# Nanobody variants against a winged helix-turn-helix protein

The target was a winged helix-turn-helix domain-containing protein from the Rhizobium/Agrobacterium group.

Target sequence: MTTKIERIRQHFLSGRSLTQLEAIGLYGAFRLAARVHELKASGMKIDTKMKEDPNGSPYAEYSLRSARVR

Starting nanobody: EVQLVESGGGLVQPGGSLRLSCAASGFTFNSRIIIGWVRRAPGKGEELVAYLDLSDGSTSYADSVKGRFTISADISKNTAYLQMNSLRVEDTAVYYCAKLVGGYGGGEIFYALWGQGTLVTVSS

The two are predicted to dock like this:
């Protein structure tokens, strides 16, 4: 069974970022912040980047934390 | 439940060696898995010290550990290892095993899951 939270998990594991608007459009998921909270509780390292739309309103962009050797 | 469990940490003198283990459960090592080791020294941020891409066997190491640390895996035991030789005081940290994933483009990697960590202390 593929739930909305599992579809969102797979979205992040594919290396793509996700916003609330995209989650609605792609997965019908109206409560992305709650799903992200649940995924973090399960051990995923999800970062939040605050952005502004053209009207100056803030929104969140979620992505897995980047890894890089230095 | 998907887990990574680290073991093998402890107290060692400078110049010594330790071998860390990372047992995976809830998923199987396969050609789509990248396994790495991340360390976090007290009061410092995280540092990815090594990773192993199981698709082609390639490894990458941070400059701070090249030539001293070796990452490996035993797929049949679902376990990854970090052999740490010529240890230095600055290697003191909690070491975490991490599952990493690549993006569709293949150029970037991301942390997907960390273990609980094992403490390595290098002190005289």
């Amino acid at each position: 069974m593929t739930t909305k939270i599992e579809r969102i998990r797979q979205h992040f594991l594919s290396g793509r970022s996700l916003t609330q608007l995209e989650a609605i459009g792609l997965y019908g998921a109206f409560r992305l912040a709650a799903r992200v909270h649940e995924l973090k509780a399960s051990g995923m390292k999800i970062d939040t980047k605050m952005k502004e739309d053209p009207n100056g309103s803030p929104y969140a962009e979620y992505s897995l934390r980047s890894a890089r050797v230095r | 439940e998907v887990q990574l469990v680290e073991s093998g940490g402890g107290l060692v003198q400078p110049g010594g060696s330790l071998r860390l283990s990372c047992a995976a459960s809830g998923f199987t090592f396969n050609s789509r898995i990248i396994i790495g080791w991340v360390r976090r020294a007290p009061g410092k941020g995280e540092e990815l010290v090594a990773y192993l891409d199981l698709s082609d066997g390639s490894t990458s190491y941070a400059d701070s550990v090249k030539g001293r640390f070796t990452i490996s895996a035993d797929i049949s035991k679902n376990t990854a290892y970090l052999q740490m030789n010529s240890l230095r005081v600055e290697d003191t940290a909690v070491y975490y095993c991490a599952k990493l994933v690549g993006g569709y483009g293949g150029g970037e990697i991301f942390y997907a899951l960390w273990g609980q960590g094992t403490l390595v202390t290098v002190s005289s």

All structures and effects on binding described here were computed, and none was measured.

## 1. F110L

In the starting nanobody, which was the first template, CDR3 residue F110 lay against target G15, L64, R65 and S66. Replacing it with leucine was strongly favored by the calculation, and this mutant became the template.

L110 kept all of those partners except R65. Elsewhere, binder Y104 gained a backbone hydrogen bond with target G15, while binder Y111 lost contact with target K45. The smaller, still hydrophobic side chain may have let CDR3 settle more comfortably against the target.

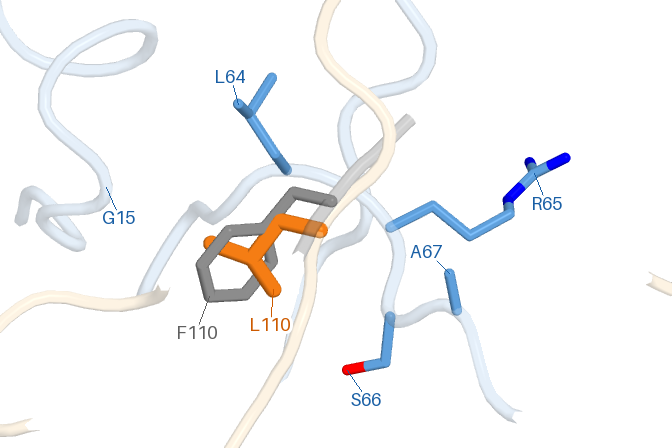
F110L beside target G15 and L64 to A67, with the old side chain gray, the new one orange and target residues blue. Each close-up shows one of several predicted models, with close polar atoms joined by dashes; the text goes by what most predictions agree on, which may be fewer bonds.

## 2. Y111F and A112L

In CDR3, Y111 formed a backbone hydrogen bond with target R65 and rested along R65, S66 and A67, while A112 only grazed target L13 and L64. The modelled interface deteriorated sharply, and the template was kept.

The mutant could not be placed reliably on the target. Either the missing hydroxyl at 111 or the extra bulk at 112 could have been responsible.

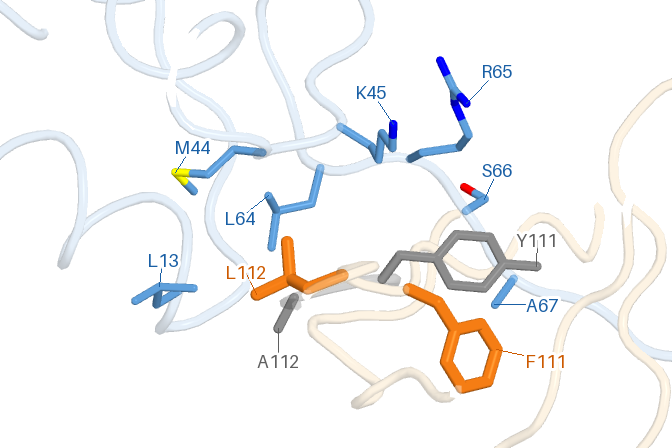
Y111F and A112L overlaid on the template's pose, near target L13, K45 and L64 to A67.

## 3. Y51V and L110N

CDR2 residue Y51 touched target V69, and binder L110 sat against target G15, L64 and S66. The pair of edits was predicted to be highly deleterious and was dropped.

No trustworthy binding arrangement emerged. A polar amide plausibly suited the surface around target L64 poorly, though the shorter side chain at 51 may also have contributed.

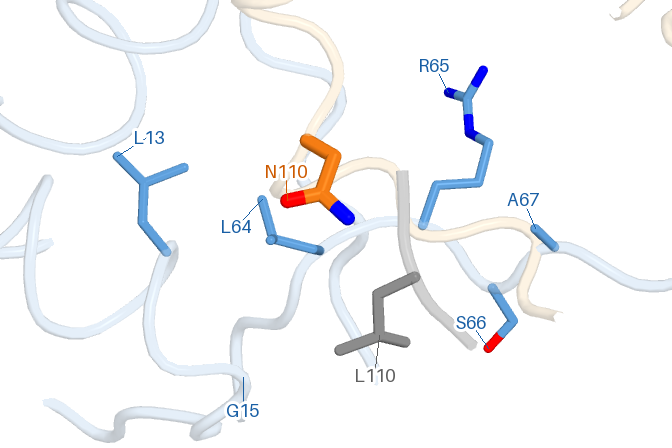
L110N overlaid on the template's pose, near target L13, G15 and L64 to A67.

## 4. L110F and Y111A

This mutant restored phenylalanine where L110 met target G15, L64 and S66, and removed the Y111 ring beside target R65 to A67. The calculation strongly disfavored it, so the template stood.

Its position on the target was uncertain. Phenylalanine had already fared worse than leucine, and alanine probably gave up packing as well, but its share was not isolated.

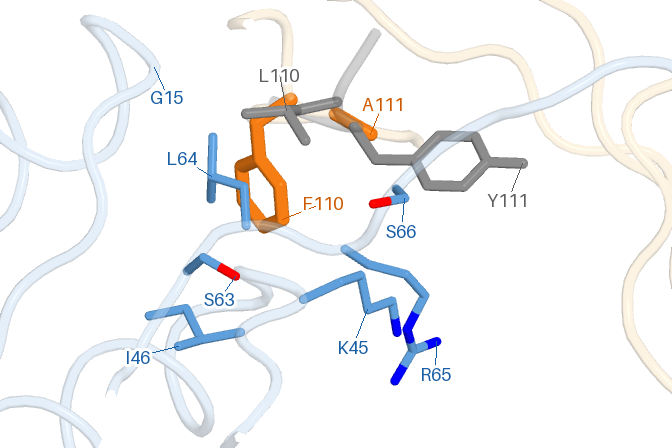
L110F and Y111A overlaid on the template's pose, near target G15, K45 and L64 to S66.

## 5. I109M

CDR3 residue I109 both packed against target A67 and shared a backbone hydrogen bond with it. With methionine the modelled interface became much worse, and the edit was not kept.

The hydrogen bond survived, but the packing did not. Binder Y104 lost its backbone bond to target G15 and shifted its packing from R16 to G15. Binder Y111 traded target S66 for K45, and binder E108 gained a hydrogen bond to S66. The β-branched isoleucine may have braced the loop in a way that flexible methionine could not.

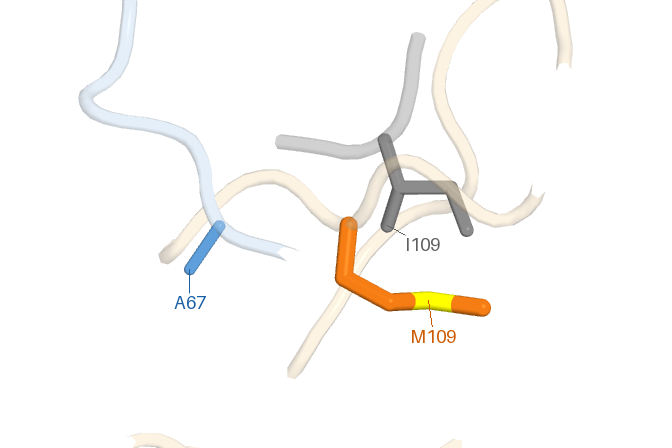
I109M beside target A67.

## 6. Y111D

Aspartate replaced Y111, which ran alongside target R65 to A67 and bonded to the R65 backbone. The predicted effect was severely deleterious, leaving the template unchanged.

No dependable complex was obtained. Although an acid might seem a good partner for target R65, the broad tyrosine side chain was apparently worth more than a negative charge.

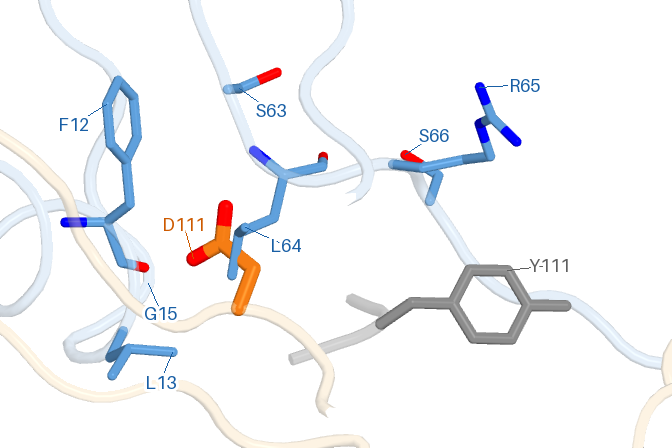
Y111D overlaid on the template's pose, near target L13, G15 and L64 to S66.

## 7. A112W

Binder A112, in marginal contact with target L13 and L64, was enlarged to tryptophan. This was heavily disfavored by the calculation and was discarded.

The binding mode was left unresolved. An indole was probably too large here, as a light contact need not mean that there is room to fill.

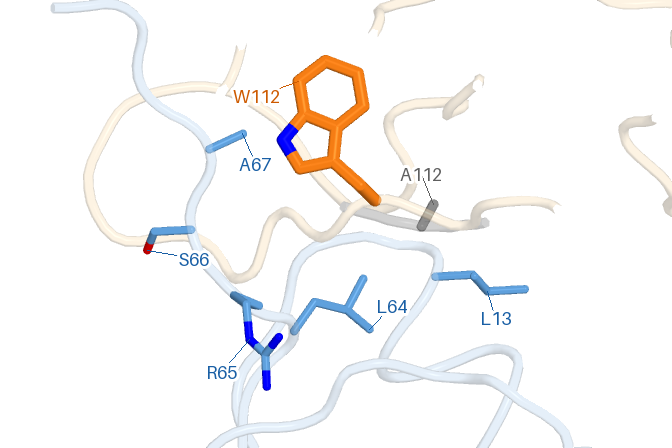
A112W overlaid on the template's pose, near target L13 and L64 to A67.

## 8. G102H and L110V

CDR3 residue G102 brushed target S14 and G15, while L110 contacted target G15, L64 and S66. The modelled interface deteriorated, and neither edit was carried forward.

H102 remained peripheral. V110 kept target L64 and S66 but exchanged G15 for R65, and binder E108 gained packing and a hydrogen bond with S66. Valine may have been too short to reach G15, although a cost from histidine could not be excluded.

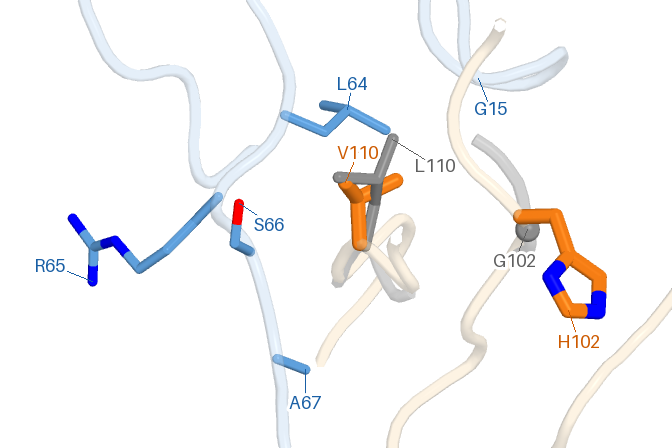
L110V and G102H, with target G15 and L64 to A67.

## 9. V101Y and L110N

In the template, CDR3 residue V101 lightly touched target L13 and L64, and L110 spanned target G15, L64 and S66. The calculation disfavored the combination by a wide margin, and the template was retained.

The model was too uncertain to assign contacts. Both mutants carrying L110N fared badly, consistent with a need for a hydrophobic residue there, but tyrosine could also have crowded position 101.

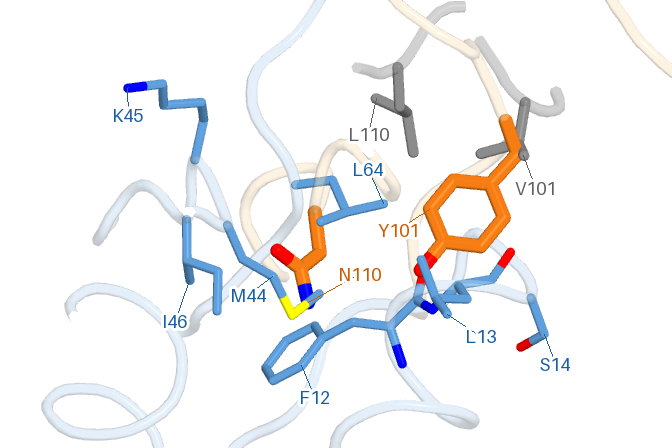
L110N and V101Y overlaid on the template's pose, near target F12 to S14, K45 and L64.

## 10. I109D

Binder I109, which held target A67 through packing and a backbone bond, became aspartate. The edit was predicted to be strongly deleterious and was set aside.

The nanobody found no well-defined placement. A short, charged side chain presumably could not replace the nonpolar packing of isoleucine.

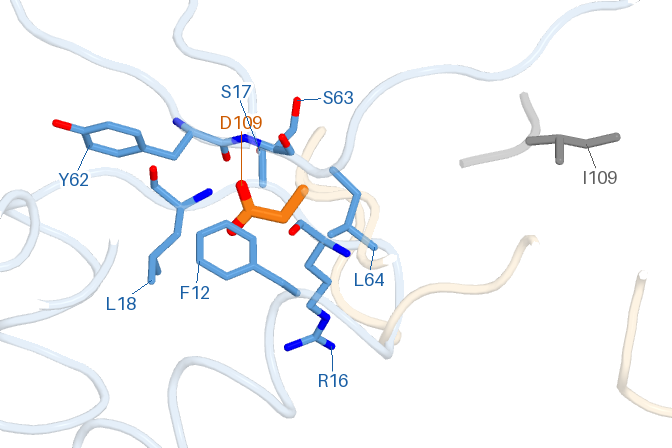
I109D overlaid on the template's pose, near target F12, R16 to L18 and Y62 to L64.

## 11. L110I

Binder L110, nestled against target G15, L64 and S66, was exchanged for its isomer. The modelled interface deteriorated greatly, so leucine stayed.

No reliable contacts could be read. Since size and hydrophobicity hardly changed, shape was the likely cause, with isoleucine branching closer to the backbone than leucine.

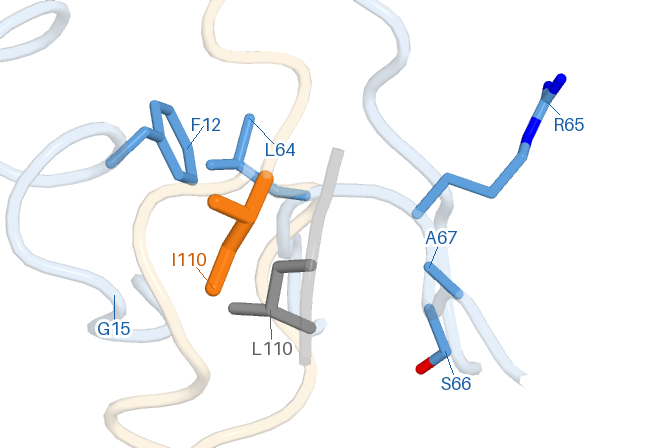
L110I overlaid on the template's pose, near target F12, G15 and L64 to A67.

## 12. I109W

Tryptophan replaced I109, the binder's hydrogen-bonding and packing partner for target A67. The calculation strongly disfavored this mutant, and it was not adopted.

Its docking was uncertain. With flexible, charged and bulky replacements all faring poorly, position 109 appeared to need a compact, branched hydrophobe.

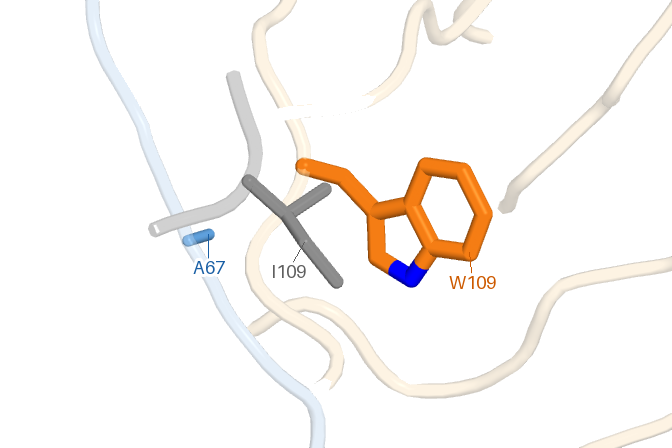
I109W beside target A67.

## 13. G102R

Binder G102, which only skimmed target S14 and G15, became arginine. The edit was predicted to be beneficial and joined F110L in the template.

R102 touched the same two residues just as lightly, so the contacts did not explain the gain.

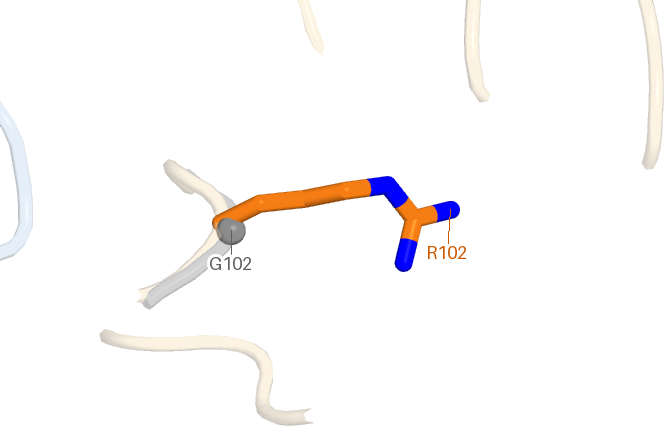
G102R, with no target residue close enough to be drawn.

## 14. G103S

CDR3 residue G103, in faint contact with target G15, became serine. The predicted effect was neutral, and the template kept glycine.

S103 made the same slight contact, suggesting that a small side chain fitted here without adding anything.

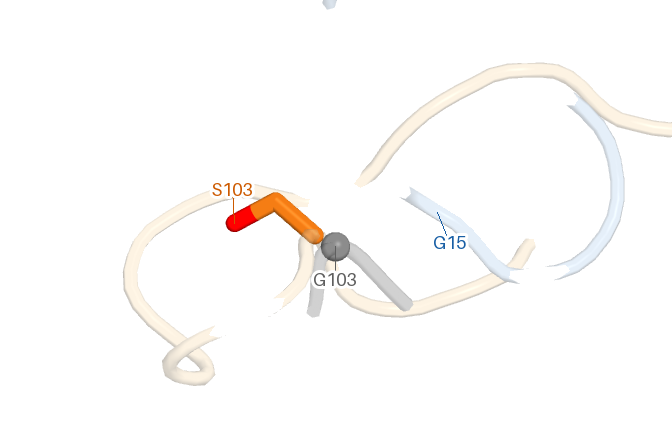
G103S beside target G15.

## 15. L110A and A112V

This mutant shortened L110, which covered target G15, L64 and S66, and enlarged A112, at the fringe of target L13 and L64. The modelled interface worsened substantially, and both edits were dropped.

A110 retained only target L64, while V112 now packed against target L13. That new contact apparently could not make up for the lost leucine, and valine may have carried a cost of its own.

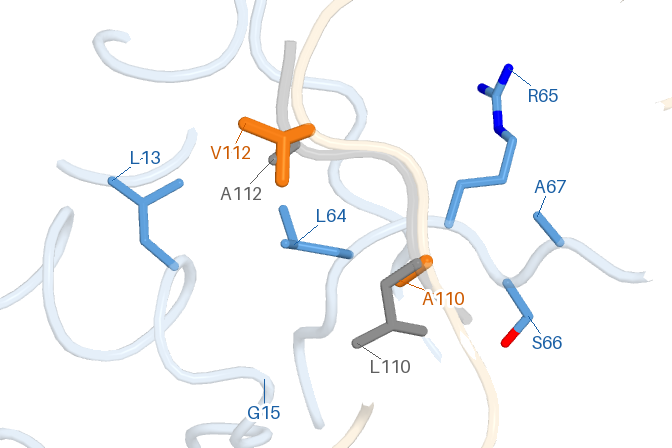
L110A and A112V, with target L13, G15 and L64 to A67.

## 16. V101I and G103S

Binder V101 made only glancing contact with target L13, G15 and L64, as did binder G103 with G15. The calculation favored the pair, and both edits entered the template.

I101 packed against target L13, a helix residue, while S103 stayed marginal. Because G103S alone had been neutral, the gain probably came from the extra carbon of isoleucine reaching that nonpolar side chain.

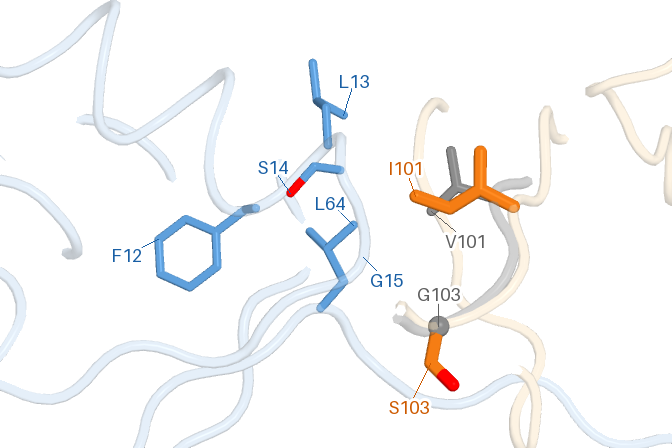
V101I and G103S, with target F12 to G15 and L64.

## 17. Y51R and Y111T

Binder Y51 leaned on target V69, and binder Y111 lay along target R65 to A67 with a backbone bond to R65. Replacing both was predicted to be very deleterious, and the template was unchanged.

R51 made no consistent target contact, T111 kept only the backbone bond, and framework residue D63 lost its packing against target R70. Backbone pairing seemed insufficient without the aromatic packing, though the two edits could not be separated.

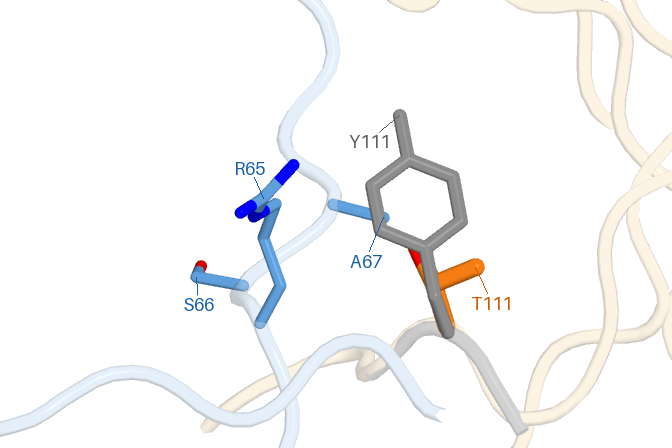
Y111T beside target R65, S66 and A67.

## Final design and target preferences

The best design carried V101I, G102R, G103S and F110L. It was strongly favored over the starting nanobody by the calculation, and its interface was modelled with confidence.

Final nanobody: EVQLVESGGGLVQPGGSLRLSCAASGFTFNSRIIIGWVRRAPGKGEELVAYLDLSDGSTSYADSVKGRFTISADISKNTAYLQMNSLRVEDTAVYYCAKLIRSYGGGEILYALWGQGTLVTVSS

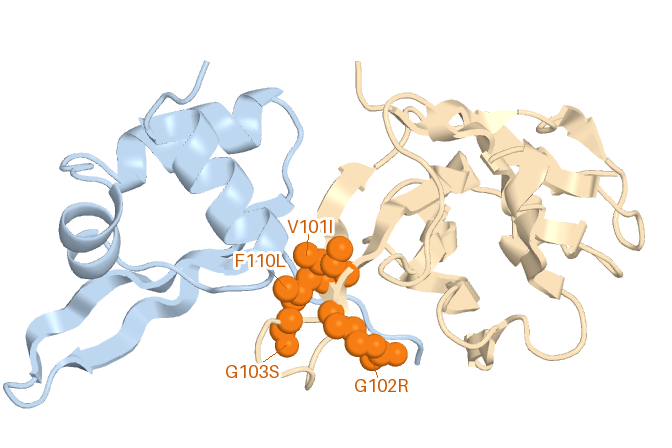
The whole final complex, with the target pale blue, the binder pale orange and side chains that differ from the start as orange spheres.

The predictions favored a CDR3 that paired with the target backbone, through binder Y104, I109 and Y111 bonding to target G15, A67 and R65 respectively, supported by closely fitting side chains. Position 110 preferred leucine against target G15, L64 and S66, position 109 isoleucine, and position 111 tyrosine. Isoleucine at 101 appeared best for reaching target L13. Arginine helped at 102 for unclear reasons, and 103 accepted glycine or serine.

Outside CDR3, binder E46 formed a salt bridge with target R65, while binder L48, Y51 and D63 held the target's tail from A67 to R70, and binder W114 met target K45. None of these was edited alone, so their individual importance remained open.

The predictions argued against phenylalanine or isoleucine at 110, methionine or tryptophan at 109, aspartate at 109 or 111, and tryptophan at 112. Smaller or polar residues at 110, other replacements at 111 and 112, and loss of Y51 were also disfavored, but were seen only in paired edits.